The target was thioredoxin domain 2 from Prochlorococcus.

Target sequence: MKRLLITLLAFLTFPNVYSSHLNNQRKFIVTSESTKESIELAKYLKNNGVVKYSAYWCPNCLNQSELFGKQAYSELNVVECARDSLDSQTQLCIDKKIKGFPTWEINGRLILGVLSLKELSKLTGFKN

Starting minibinder sequence: QKIKYQVEKTYFENGNVLVIELEQNKSGKYKYHLYLYDDPEKIEDLSKAKLLMKTKGDEVDEEMVQSIIDYYVELFQ

Predicted complex (target, then binder):
């Protein structure tokens, strides 16, 4: 069984664009602003038991979060799966057998991929 | 000391294979591609892969790569 071997080359001096969205807690940072509607949707999703399974190293997870914006995203129930991230809940992800990110759990059904706010509204019955 | 291309394969007892490709483009930036195959005999055919992630960076983030591997190692135990 072979493990990944990545030779550390003298590249520790500059963060890349992707790393500039990370803080020292291995969490990505959402930068866009929310609308009133996106905040209302995010609260509705949480109140209806919707979960986003996410990982800080997943670009589509960041893309998903930017669709909500920082205010709305803070209202979601987000499960961080990467073990080296602060406040991760990795065991939930393992128990749910999450193979890809982001994954949405809606009414017990797992849906892989970035979903638009319109798609999420339609799937959950939030004001179409 | 720059690595222009590196491929790592992790074979799991359940038959899944995680493939991580790291390449450096002409501008010196790195691209990471993570693929999951559900059968080790399929790894020669990219159309059989499930693409898990694509990302890029100015540098190699070994802690991030290890975080990814550790997740899938735990998942497939």
């Amino acid at each position: 069984m072979k493990r990944l071997l990545i030779t550390l080359l003298a590249f520790l001096t500059f963060p890349n664009v992707y790393s500039s969205h990370l803080n020292n807690q291995r969490k990505f940072i959402v930068t866009s602003e929310s609308t009133k509607e996106s905040i209302e949707l995010a609260k509705y999703l949480k109140n209806n038991g919707v979960v986003k399974y996410s990982a800080y190293w997943c670009p589509n997870c960041l893309n998903q979060s930017e669709l909500f914006g920082k205010q709305a995203y803070s209202e979601l129930n987000v499960v961080e799966c990467a073990r080296d991230s602060l406040d991760s809940q990795t065991q939930l992800c393992i128990d749910k057998k999450i193979k890809g990110f982001p994954t949405w759990e809606i009414n017990g059904r797992l849906i892989l991929g970035v979903l638009s706010l319109k798609e999420l509204s339609k799937l959950t019955g939030f004001k179409n | 000391q720059k690595i222009k291309y590196q491929v790592e394969k992790t074979y799991f007892e359940n038959g899944n294979v995680l493939v991580i490709e790291l390449e450096q483009n002409k501008s010196g930036k790195y691209k990471y591609h993570l693929y999951l195959y559900d059968d080790p005999e399929k790894i020669e055919d990219l159309s059989k892969a499930k693409l898990l992630m694509k990302t890029k960076g100015d540098e190699v983030d070994e802690e991030m790569v290890q975080s990814i591997i550790d997740y899938y190692v735990e998942l497939f135990q």

All structures and binding outcomes described here were computed, and none was tested experimentally.

## Variant 1: D70E and L75F

With D70E and L75F in the binder's helix, predicted binding was essentially unchanged. Position 70 made no stable contact as either acid. L75 had rested against target I94, K97 and K99, and the larger F75 also reached I98, suggesting room for a ring but no evident benefit. The parent sequence was retained.

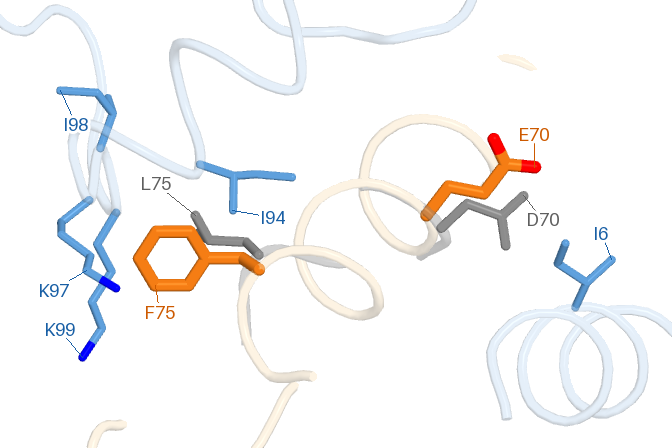
L75F and D70E near target I94, K97, I98 and K99, with old side chains in gray, new ones in orange and target residues in blue. These views use one predicted model apiece and draw its polar contacts as dashes; the text counts only contacts that most of the models share.

## Variant 2: V60L and D61Y

The loop replacements V60L and D61Y left predicted binding about the same and were not kept. Binder D61 had formed a salt bridge with target R26, whereas the uncharged Y61 found no lasting partner, nor did either residue at position 60. The salt bridge therefore appeared dispensable.

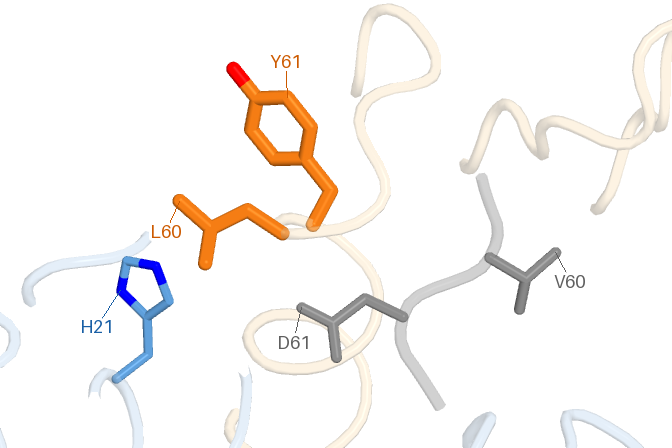
D61Y and V60L, shown with target H21.

## Variant 3: L22Q and K56R

Predicted binding was unchanged by L22Q, in the binder's second strand, and K56R, in a loop. Neither position engaged the target before or after. The binder shifted and its M53 left target W57 and P59 at no apparent cost. The parent sequence stood.

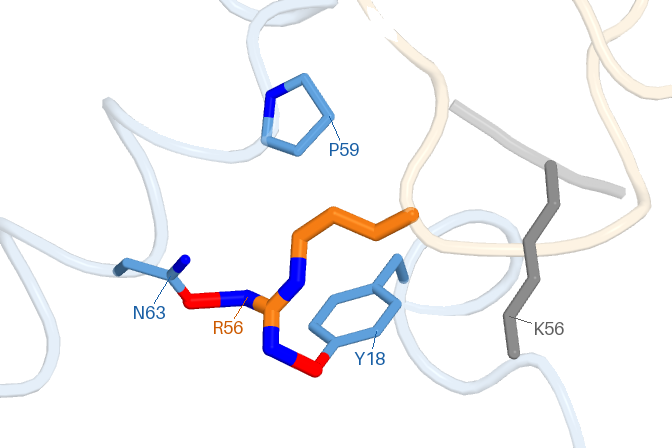
K56R, shown with target Y18, P59 and N63.

## Variant 4: M64W and I69V

The helix replacements M64W and I69V gave a comparable predicted binder, which was not adopted. Binder M64 had lain against target W57, and the broader W64 also covered L22 and Y56. Position 69 stayed out of contact. Binder M53 lost its packing and D61 its salt bridge, which may have offset any gain.

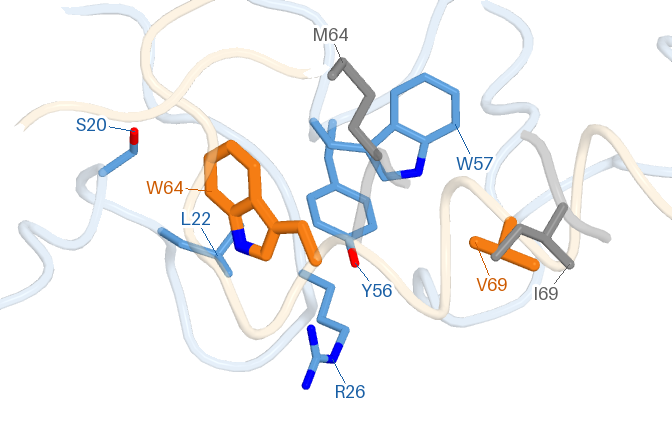
M64W and I69V, shown with target L22, R26, Y56 and W57.

## Variant 5: S67L and Y71F

With S67L and Y71F in the helix, predicted binding was far weaker, and the variant could not be placed reliably on the target. Binder S67 had hydrogen-bonded to target W57 and D84. Binder Y71 had nestled among target W57, C81, T90, C93, I94 and F101 and hydrogen-bonded to the I98 backbone. Each replacement removed a hydroxyl, so lost hydrogen bonds were a plausible cause, although neither could be blamed individually. Both were discarded.

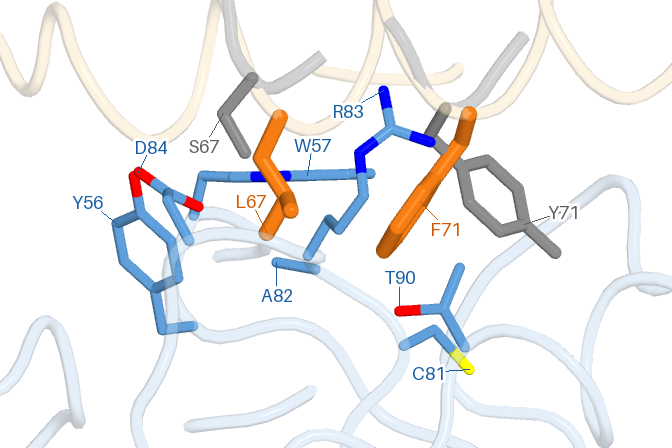
Y71F and S67L laid onto the parent pose, near target W57, C81, D84 and T90.

## Variant 6: K9E and T10W

K9E and T10W, in the first strand, made little difference to predicted binding. The charge reversal at binder position 9 involved no stable contact. W10 reached target I6, which T10 had not, but this hydrophobic contact brought no evident advantage, and the parent sequence was kept.

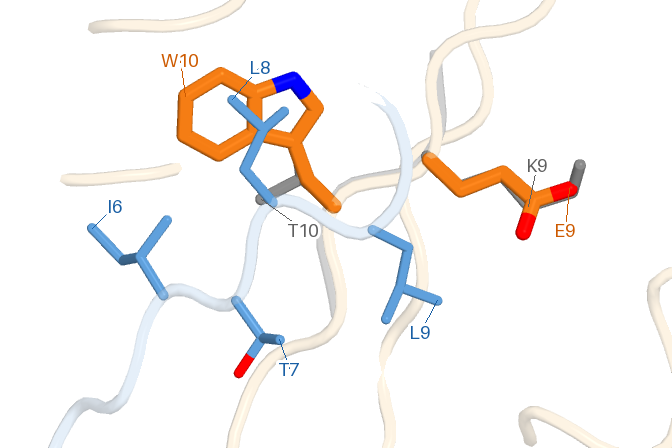
T10W and K9E, shown with target I6, T7, L8 and L9.

## Variant 7: E62Y

After E62Y in the helix, predicted binding remained similar. Binder E62 had only grazed target I6, and Y62 merely brushed target F14 and N16, consistent with a peripheral position. The replacement was not carried forward.

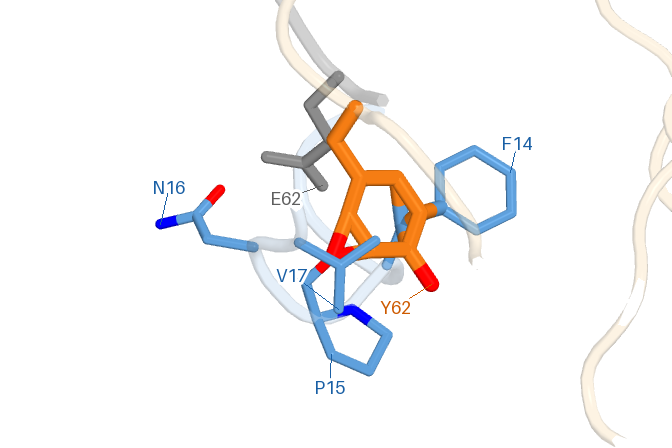
E62Y, shown with target F14, P15, N16 and V17.

## Variant 8: Y30K

Y30K, in the third strand, also left predicted binding unchanged and was set aside. Neither the ring nor the positively charged side chain held a contact with the target.

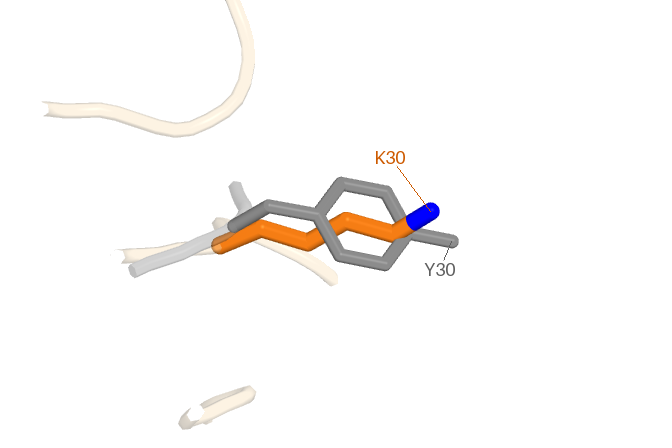
Y30K, with no target residue close enough to be drawn.

## Variant 9: E62D and I68Y

The helix replacements E62D and I68Y produced a poorer predicted binder and were dropped. Binder D62 lost the marginal contact with target I6, while Y68 lay against target W57 as I68 had. The binder shifted, bringing its E59 against target H21. A bulky tyrosine may have hindered the helix from settling on W57, but the two replacements were not separated.

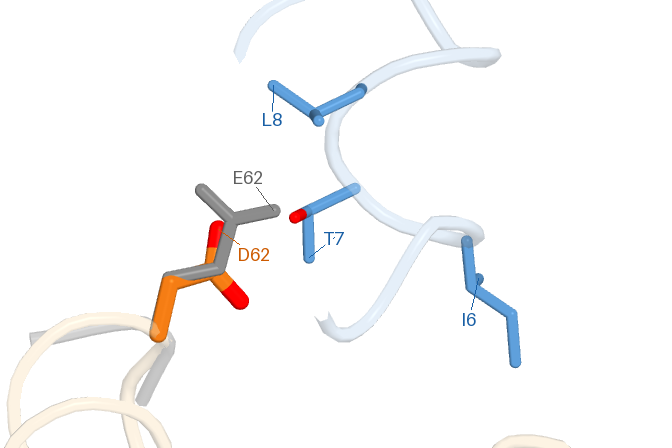
E62D, shown with target I6, T7 and L8.

## Variant 10: E62I and I68A

Predicted binding was improved by E62I and I68A, at the same helix positions. Binder I62 had no stable contact, and the small A68 still touched target W57. In the shifted pose, binder Y72 also reached W57, and binder K54 took over from M53 against target P59. Together with variant 9, this suggested that less bulk at position 68 let the helix fit better around W57, although a contribution from E62I could not be excluded. This variant became the parent sequence.

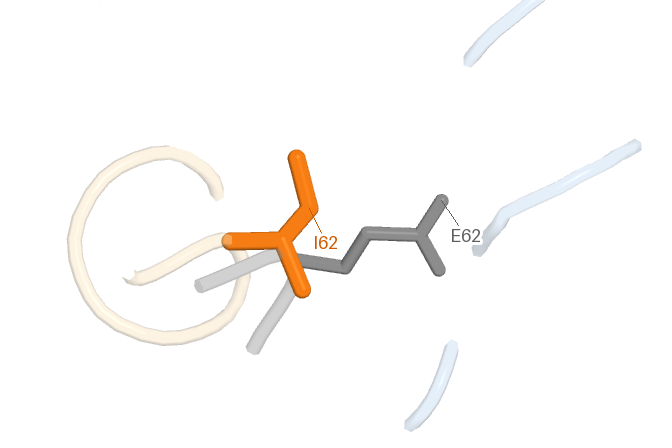
E62I, with no target residue close enough to be drawn.

## Variant 11: L75V

L75V, in the helix, reduced predicted binding and was rejected. The shorter V75 kept target I94 and K97 but no longer reached K99. Binder Y72 gained target F101 while losing both its packing on K99 and its hydrogen bond to that residue's backbone. Since phenylalanine had been tolerated in variant 1, position 75 probably needed enough length to reach the aliphatic part of K99.

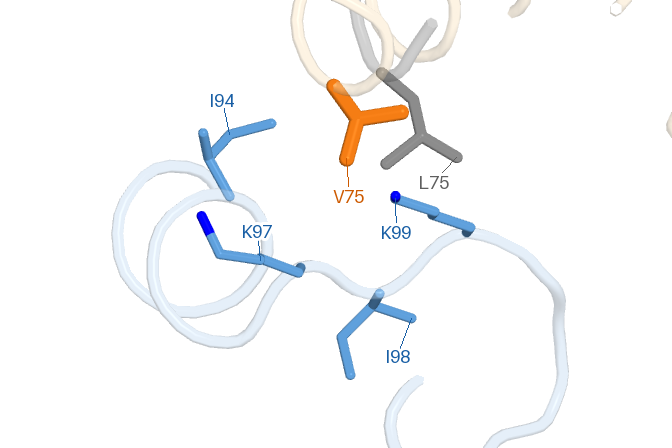
L75V, shown with target I94, K97, I98 and K99.

## Variant 12: Y71K and F76W

Combining Y71K and F76W in the helix gave a much poorer predicted binder, with no dependable placement on the target. Binder Y71 had occupied the largely nonpolar pocket around target W57, I94 and F101, and binder F76 had leaned on target K99. Either a charge in the pocket or extra bulk beside K99 might have been responsible. Neither replacement was kept.

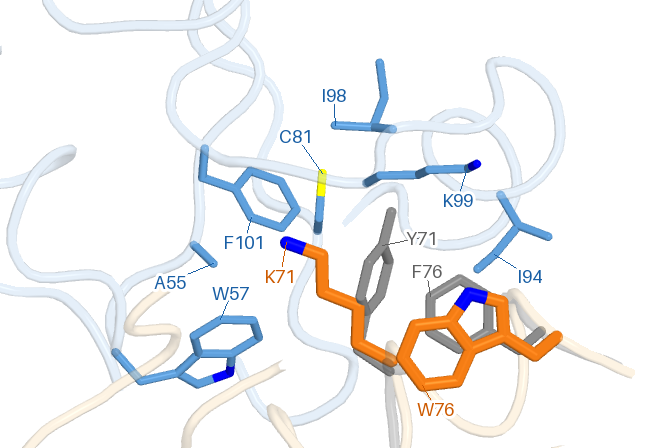
Y71K and F76W laid onto the parent pose, near target W57, I94, K99 and F101.

## Variant 13: Y71K

With Y71K alone, predicted binding was again far weaker, and no reliable complex emerged. This replacement was thus sufficient for a loss like that of variant 12. A flexible, charged lysine presumably could neither reproduce the ring's packing in the pocket nor substitute for its hydrogen bond to the target I98 backbone. The parent sequence kept Y71.

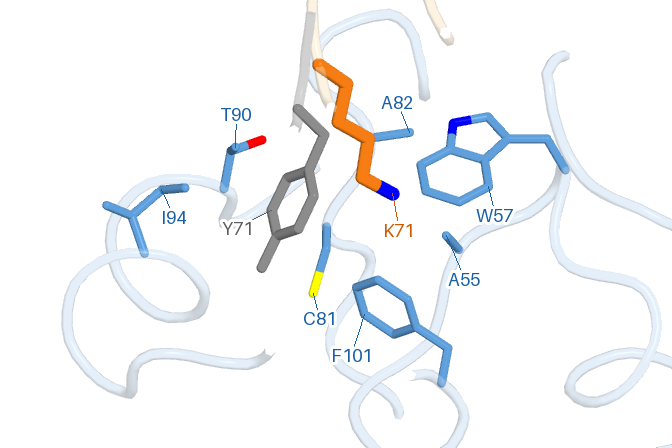
Y71K laid onto the parent pose, near target W57, C81, I94 and F101.

## Variant 14: E63D

Shortening a helix side chain with E63D left predicted binding about the same. Binder E63 had formed a salt bridge with target R26, whereas D63 only skimmed target R26, Y56 and D84. Binder Y5 and S67 gained packing on target L4 and Y56, respectively. As in variant 2, a bridge to R26 seemed expendable. The replacement was not retained.

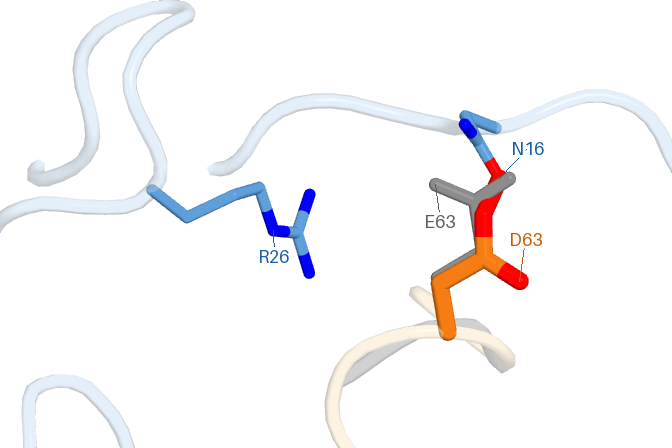
E63D, shown with target N16 and R26.

## Variant 15: E8R and T10F

E8R and T10F, in the first strand, yielded an equivalent predicted binder and were not adopted. Binder E8 had rested on target I6 and T10 had grazed it, but neither new residue held a contact. Binder K54 also left target P59. These contacts apparently mattered little.

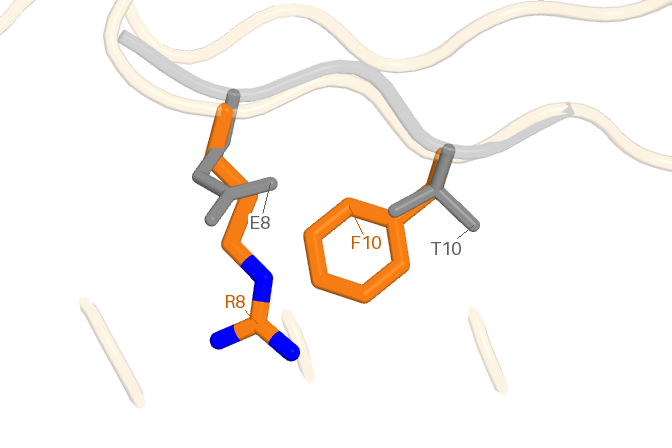
E8R and T10F, with no target residue close enough to be drawn.

## Variant 16: I20L

With I20L in the second strand, predicted binding was much stronger, and the replacement was kept. Binder I20 had scarcely touched target I6, and L20 made no stable contact, so direct contacts did not explain the gain. The pose shifted, and the differently branched side chain may have acted through the binder's internal packing.

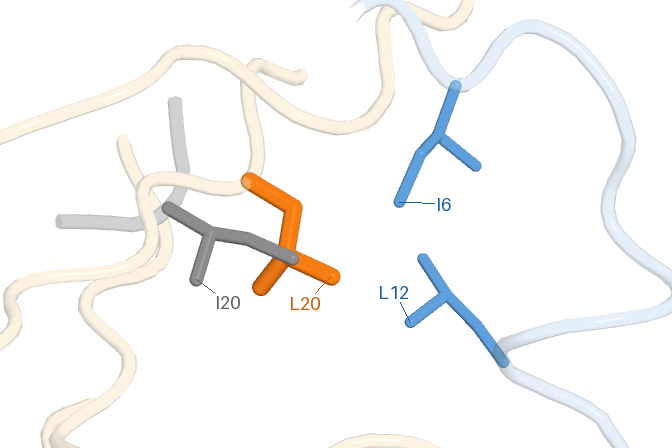
I20L, shown with target I6 and L12.

## Final design and target preferences

Variant 16, carrying I20L, E62I and I68A, was the best design. It was a far better predicted binder than the starting sequence, with a confidently modelled interface.

Final sequence: QKIKYQVEKTYFENGNVLVLELEQNKSGKYKYHLYLYDDPEKIEDLSKAKLLMKTKGDEVDIEMVQSAIDYYVELFQ

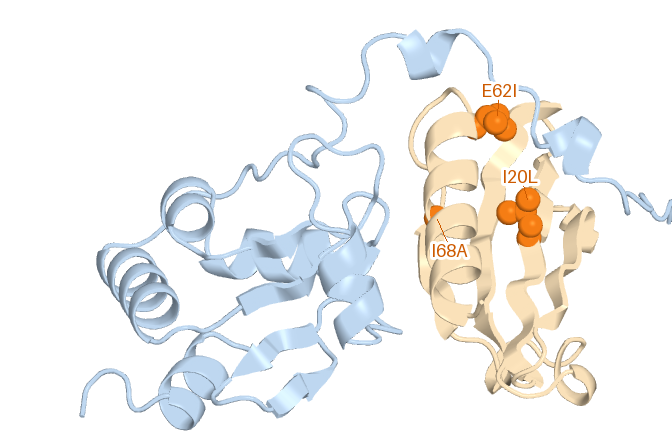
The final complex, with the target in pale blue, the binder in pale orange and side chains that differ from the start as orange spheres.

The predictions favored a binder helix laid across target W57 and the surface from I94 to F101. They most clearly favored tyrosine at binder position 71, filling the pocket and hydrogen-bonding to the target I98 backbone. Binder S67 supplied hydrogen bonds to target W57 and D84, and position 75 suited a hydrophobic side chain long enough to reach target K99. Alanine at 68 and leucine at 20 were also favored, the former only tested alongside E62I and the latter apparently acting indirectly. Binder M64 and Y72 packed on target W57, Y72 and F76 flanked target K99, and E74 paired with target R83, although their individual contributions were not established.

The predictions argued against lysine at binder position 71, valine at 75, removing the hydroxyls at 67 and 71 together and, more tentatively, a bulky ring at 68. Adding aromatic contacts at the periphery or losing a salt bridge to target R26 made little difference to predicted binding.